Interviewer: The target is a VapC toxin family PIN domain ribonuclease from Candidatus Desantisbacteria: MNKNLLETTILINYFRKTQKAIDYLDSLYIKGNVILVPQIVSAELFFGCRNIQEEREIEDFLSNYCVTTNISLETMKKSAELKRTYGKSYECGLIDMLIASTALIENAELVTINIKHFQMIKGLSIIKPY

The starting binder is a nanobody: ELQLVESGGGLVQAGGSLTVSCAASGRSFSTHIFAWSRQAPGKERELVAGIFFSGAAIYADTVKGRFTISRDNAKNTLYLQMNSLKPEDTAMYYCAALKGNNALSEANLGYWGQGTQVTVSG

Folding the sequences together gives this model.
Amino acid sequence: MNKNLLETTILINYFRKTQKAIDYLDSLYIKGNVILVPQIVSAELFFGCRNIQEEREIEDFLSNYCVTTNISLETMKKSAELKRTYGKSYECGLIDMLIASTALIENAELVTINIKHFQMIKGLSIIKPY
Amino acid sequence: ELQLVESGGGLVQAGGSLTVSCAASGRSFSTHIFAWSRQAPGKERELVAGIFFSGAAIYADTVKGRFTISRDNAKNTLYLQMNSLKPEDTAMYYCAALKGNNALSEANLGYWGQGTQVTVSG
């Protein structure tokens, strides 16, 4: 059973009814994969809501079909380690490093359209869904 | 708070066709994975068909090629079109939704409707 950690952009596209995102999510649930969503990604989703209907859709999806992962002390320390390791040569934003750290700690494949933000990180498995 | 109500069951001759419907209310229809299950007399309830967010579907081997599940997100309605019906298809048909981040299986379904009876004679 594979763990897939979803990055914010894919979920935004899903809620905005982008067909490629919907089809990709279907493929994960058809396979029975474990779908992880870090709390920082959840925060970005709610912060970006255009209206209460989108908020309700996000809440329903997250509560029923995802495993929400918290921002533990371990995650925070790992994100700082990534920043120290890669930050001299690459732009290592806080949100991206928290997402990458969660994927590493959970042994999850990171699903993202923006692979260049993460591809330098050793040991991180990345899937570009479309 | 997702509420599901089945309709459209009835008596039909072997070889015939019937469509059952399931109306959803209370929560976001488009963000749920749905299924039809059935319980024949003296048997355990079994998953018949499931439908994912895009409309992609899975079927039990016993109904492949004869049954079609579909969803209309605009009407918040799930359908099961049953063709080439056999007496062994006689059962109470229930609609349900997948609960949790789980594989789509009978054991992981919830939000059960009351069911609609399909009886195939002859």
């Amino acid at each position: 059973m594979n763990k897939n950690l979803l990055e914010t952009t894919i979920l935004i596209n899903y809620f905005r009814k982008t067909q490629k995102a919907i089809d990709y999510l279907d493929s994960l649930y058809i396979k029975g994969n474990v779908i992880l969503v870090p709390q920082i990604v959840s925060a970005e989703l709610f912060f970006g809501c255009r209206n209460i209907q989108e908020e309700r859709e996000i809440e329903d999806f997250l509560s029923n079909y995802c495993v929400t992962t918290n921002i533990s002390l371990e995650t925070m320390k790992k994100s700082a380690e990534l920043k120290r390791t890669y930050g001299k040569s690459y732009e290592c934003g806080l949100i991206d490093m928290l997402i990458a750290s969660t994927a590493l700690i959970e042994n999850a494949e990171l699903v993202t359209i923006n692979i260049k933000h993460f591809q330098m990180i050793k040991g991180l498995s990345i899937i570009k869904p479309y | 708070e997702l509420q599901l109500v089945e309709s459209g069951g009835g008596l039909v001759q072997a070889g015939g066709s019937l469509t059952v419907s399931c109306a959803a209310s209370g929560r976001s229809f488009s963000t749920h994975i749905f299924a039809w299950s059935r319980q024949a007399p003296g048997k355990e309830r079994e998953l018949v068909a499931g439908i994912f967010f895009s409309g992609a579907a899975i079927y039990a081997d016993t109904v492949k090629g004869r049954f079609t599940i579909s969803r209309d997100n605009a009407k918040n309605t799930l359908y099961l079109q049953m063709n080439s019906l056999k007496p062994e298809d006689t059962a109470m048909y229930y609609c349900a939704a997948l609960k949790g981040n789980n594989a789509l299986s009978e054991a992981n379904l919830g939000y059960w409707g009351q069911g609609t009876q399909v009886t195939v004679s002859g």

How does it sit?

Designer: Numbering each chain sequentially, CDR1 meets the target's Tyr14, Lys17, Tyr29, Asp60 and Tyr65. CDR2 lies against the helix bearing Asp26, Tyr29 and Ile30, while CDR3 hydrogen-bonds around target Asn64, Tyr65 and Ile35. All structures and binding changes here are computed, not measured.

Interviewer: Is this binder improved by S54D?

Designer: It appears not; predicted binding worsens greatly. Binder Ser54 hydrogen-bonds to target Asp26 through both backbone and side chain. The variant has no reliable placement, plausibly because the two aspartates repel.

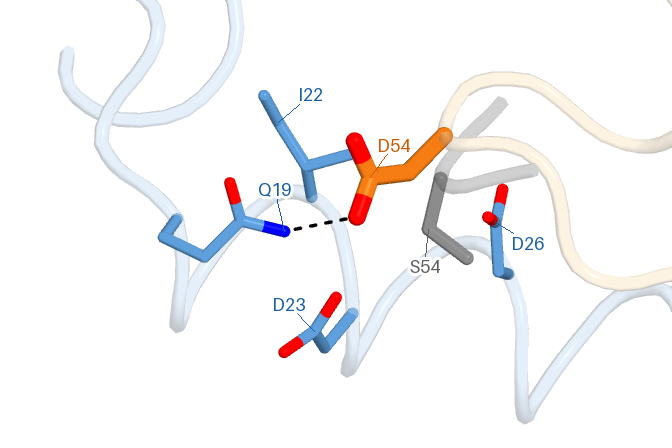
S54D near target Ile22 and Asp26, with the old side chain gray, the new orange and target residues blue. Here and below, any dashes link polar atoms that lie close in one sampled model; only those that persist from model to model count as bonds in the text.

Interviewer: What does F53R do to the interaction?

Designer: It loosens the predicted interaction. Binder Phe53 nestles among target Tyr14, Tyr29, Phe61 and Tyr65. Arginine gains a salt bridge to Asp26 and a hydrogen bond to Tyr14 but loses Tyr29 and Phe61, suggesting aromatic packing matters more.

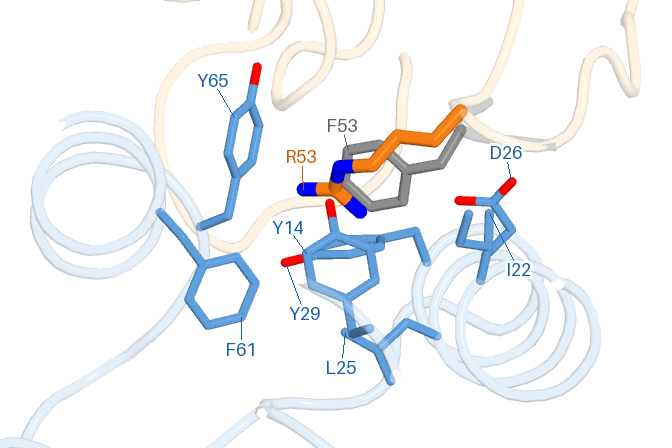
F53R among target Tyr14, Asp26, Tyr29, Phe61 and Tyr65.

Interviewer: Does T31F improve or worsen binding?

Designer: Worsens it, as modelled. Binder Thr31 touches target Tyr14, and phenylalanine also reaches Phe15, Lys17 and Glu57. However, binder Ser30 loses its hydrogen bond to Lys17, and binder Phe53 leaves target Phe61. The ring may displace its neighbours.

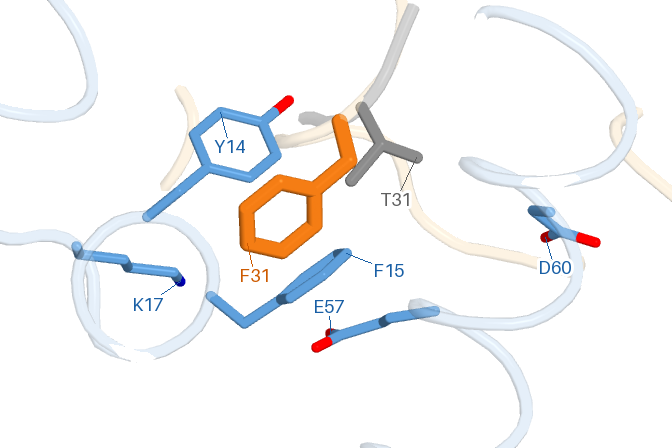
T31F beside target Tyr14, Phe15, Lys17 and Glu57.

Interviewer: What happens to binding in the S28T variant?

Designer: It is predicted to go up. Threonine keeps serine's hydrogen bond to target Asp60, adds a backbone one, and rests against Glu57 and Asp60. Its extra methyl probably makes for a closer fit. This becomes the parent sequence for the next step.

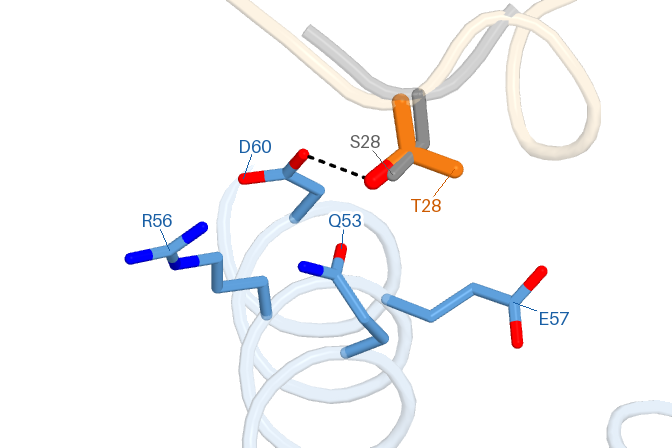
S28T beside target Glu57 and Asp60.

Interviewer: Does G55R retain, exceed or fall short of the parent sequence's binding?

Designer: It falls far short in the prediction. Glycine and arginine both merely graze target Asp26. Binder Thr28 loses its packing against target Asp60, but the contacts don't explain so large a drop.

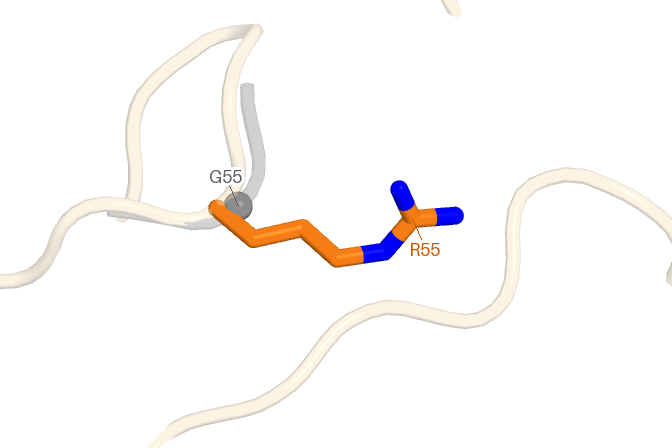
G55R, with no target residue close enough to draw.

Interviewer: Would you estimate that N101S improves, impairs or maintains binding?

Designer: I'd expect it to impair binding. In CDR3, Asn101 hydrogen-bonds to the target backbone at Asn33 and Ile35 and touches Val34, Ile35 and Tyr65. Serine, probably too short, keeps only the backbone bond to target Asn64.

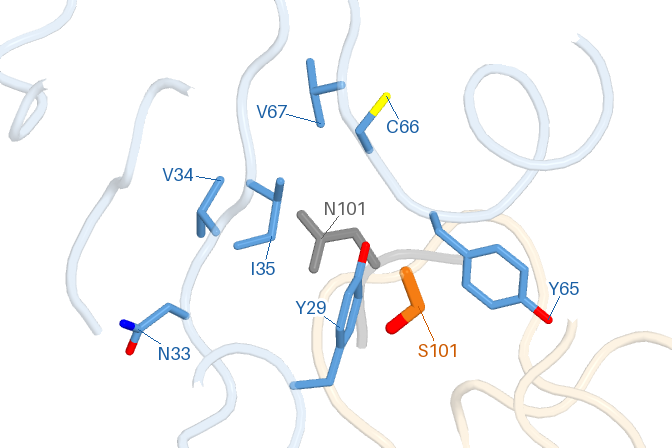
N101S near target Asn33, Val34, Ile35 and Tyr65.

Interviewer: Is the binder improved by F52Y?

Designer: It appears not; predicted binding hardly changes. Either ring lies against target Asp26, Tyr29 and Ile30, and the hydroxyl finds no partner. The binder keeps Phe52.

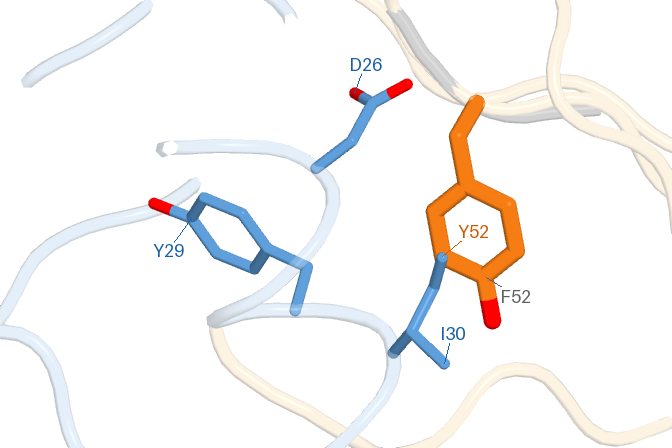
F52Y against target Asp26, Tyr29 and Ile30.

Interviewer: Say what T31V does to the interaction.

Designer: It tightens the modelled interaction. Binder Thr31 now touches target Tyr14 and Phe61; valine keeps both and adds Asp60. Swapping hydroxyl for methyl probably suits these aromatic neighbours without phenylalanine's bulk. The mutation joins S28T in the parent sequence.

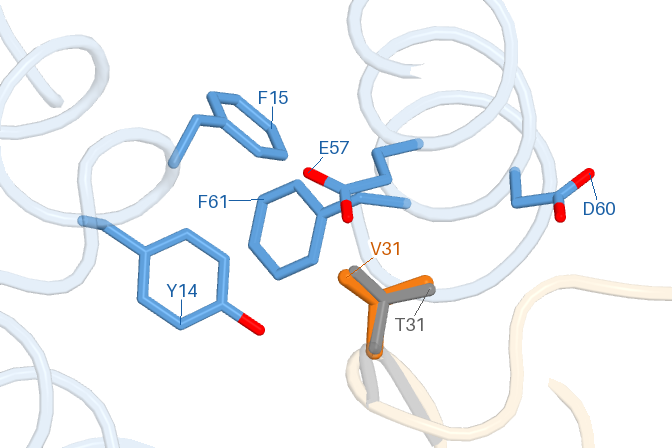
T31V beside target Tyr14, Asp60 and Phe61.

Interviewer: On this new parent sequence, does F52Y improve or worsen binding?

Designer: Neither; the prediction looks neutral. The ring keeps the same partners. Binder Ser30 gains a hydrogen bond to target Lys17, while binder Asn101 loses touch with target Val34. The mutation isn't carried forward.

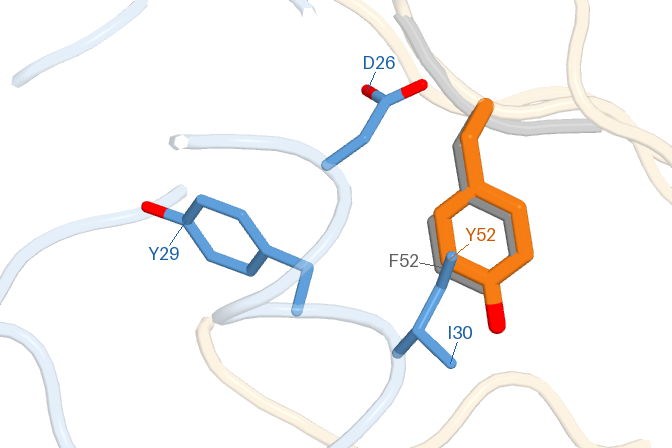
F52Y with target Asp26, Tyr29 and Ile30.

Interviewer: What happens to binding with L98W?

Designer: Computed binding goes down. The backbone of binder Leu98 hydrogen-bonds to target Asn64 and Tyr65. Tryptophan reaches target Tyr29 but gives up the Asn64 bond, and binder Arg27 loses its salt bridge to target Asp60. The bulk may shift the whole nanobody.

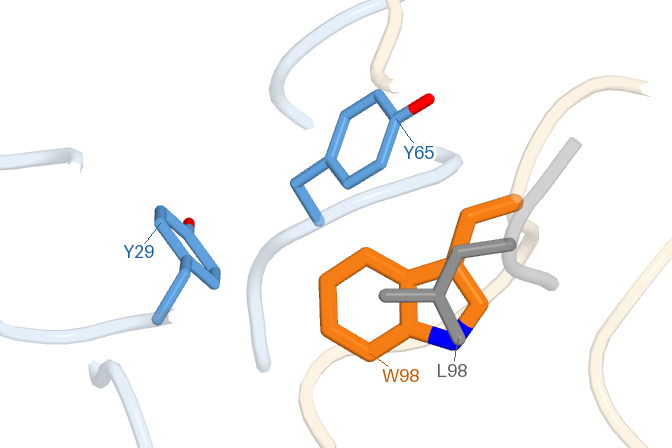
L98W beside target Tyr29 and Tyr65.

Interviewer: Does F53P retain, exceed or fall short of the parent sequence's binding?

Designer: It is predicted to fall far short, with no dependable bound arrangement. Proline removes the ring that fills the target's aromatic cluster. It also constrains the loop and lacks an amide hydrogen, which may cost the backbone bond to target Asp26.

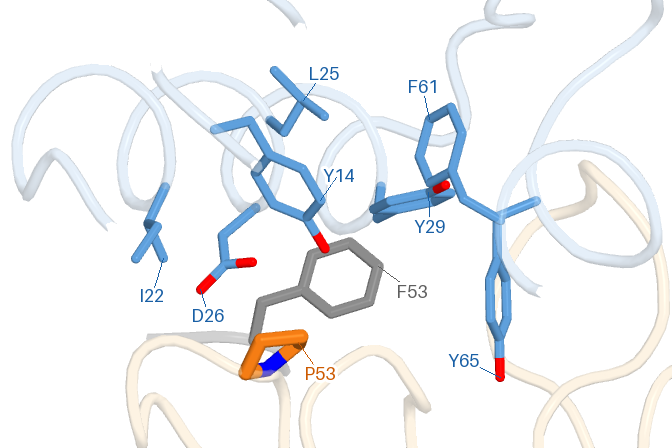
F53P among target Tyr14, Asp26, Tyr29, Phe61 and Tyr65.

Interviewer: Estimate whether L98Y improves, impairs or maintains binding.

Designer: It likely impairs it, by the prediction. Tyrosine keeps leucine's contacts with target Tyr65, but both it and binder Gly100 lose backbone bonds to target Asn64. As with tryptophan, a ring here seems to unsettle CDR3.

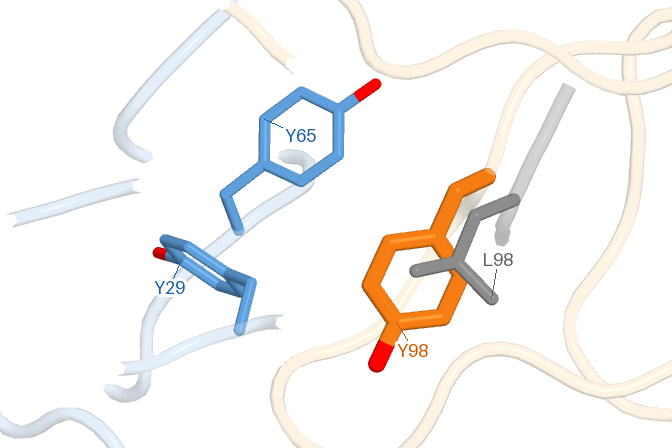
L98Y beside target Tyr29 and Tyr65.

Interviewer: Is the binder improved by R27Y?

Designer: It appears not; modelled binding worsens. Tyrosine contacts target Gln53 and Arg56 but cannot replace arginine's salt bridge to Asp60. Binder Thr28 and Val31 also lose contacts with that aspartate, so the charge pair may hold CDR1 in place.

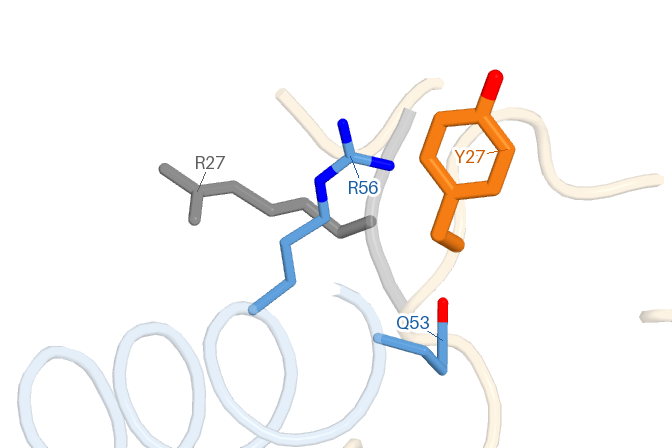
R27Y near target Gln53 and Arg56, with the old binder laid onto the new pose.

Interviewer: What does H32F do to the interaction?

Designer: It is predicted to tighten it. Binder His32 leans on target Tyr65; phenylalanine also covers Asn64, as binder Tyr111 now does. A slightly larger, less polar ring probably fits this surface better. The parent sequence takes on H32F.

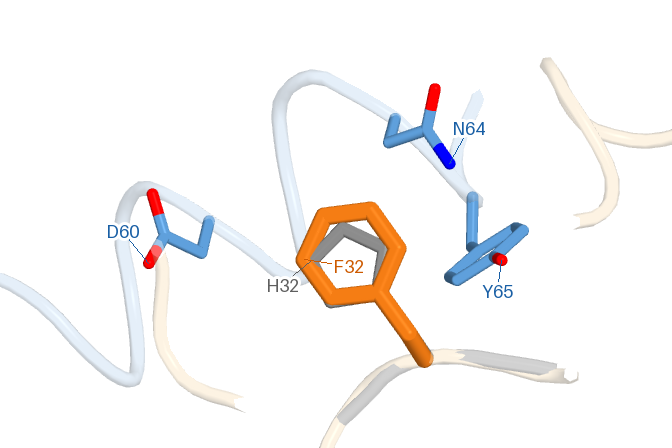
H32F beside target Asn64 and Tyr65.

Interviewer: Can you tell me whether S54H improves or worsens binding?

Designer: It worsens computed binding sharply. Histidine reaches target Ile22 and keeps the backbone bond to Asp26, but serine's side-chain bond is gone. Together with S54D, this suggests a small hydroxyl suits the spot.

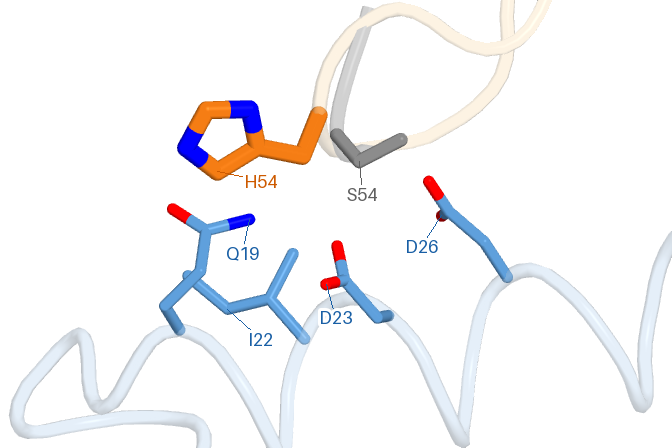
S54H near target Ile22 and Asp26.

Interviewer: What happens to binding in the F32I variant?

Designer: It is expected to go down. Isoleucine only brushes target Asn64 and Tyr65, and the binder loses Arg27's salt bridge and Gly100's backbone bond. Hydrophobicity alone seems insufficient without the ring's reach and flat face.

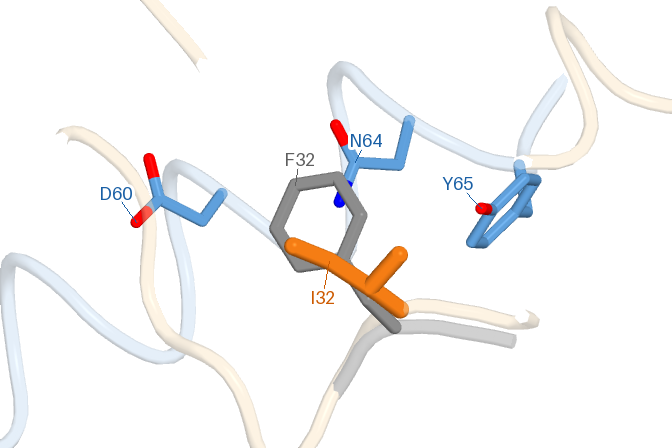
F32I near target Asp60, Asn64 and Tyr65.

Interviewer: Which design comes out best?

Designer: The one carrying S28T, T31V and H32F, all in CDR1. It has a confidently modelled interface and is predicted to bind far better than the start: ELQLVESGGGLVQAGGSLTVSCAASGRTFSVFIFAWSRQAPGKERELVAGIFFSGAAIYADTVKGRFTISRDNAKNTLYLQMNSLKPEDTAMYYCAALKGNNALSEANLGYWGQGTQVTVSG

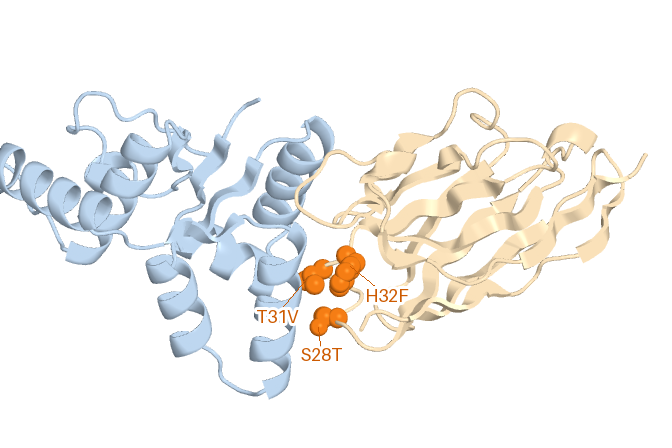
The final complex, target pale blue and binder pale orange, with the S28T, T31V and H32F side chains as orange spheres.

Interviewer: What does this target want from a binder?

Designer: The predictions favor a snug CDR1: arginine at 27 and threonine at 28 engaging target Asp60, compact nonpolar valine at 31, and a nonpolar ring at 32. In CDR2, they favor phenylalanine at 53 for the target's aromatic cluster and serine at 54 for its Asp26, while 52 accepts phenylalanine or tyrosine. In CDR3, leucine at 98 and asparagine at 101 preserve the hydrogen bonds around target Asn64 and Ile35.

They disfavor rings at binder positions 31 and 98, losing the charge at 27 or the rings at 32 and 53, aspartate or histidine at 54, arginine at 55, and shortening 101 to serine. Modest mutations that extend existing contacts fare best.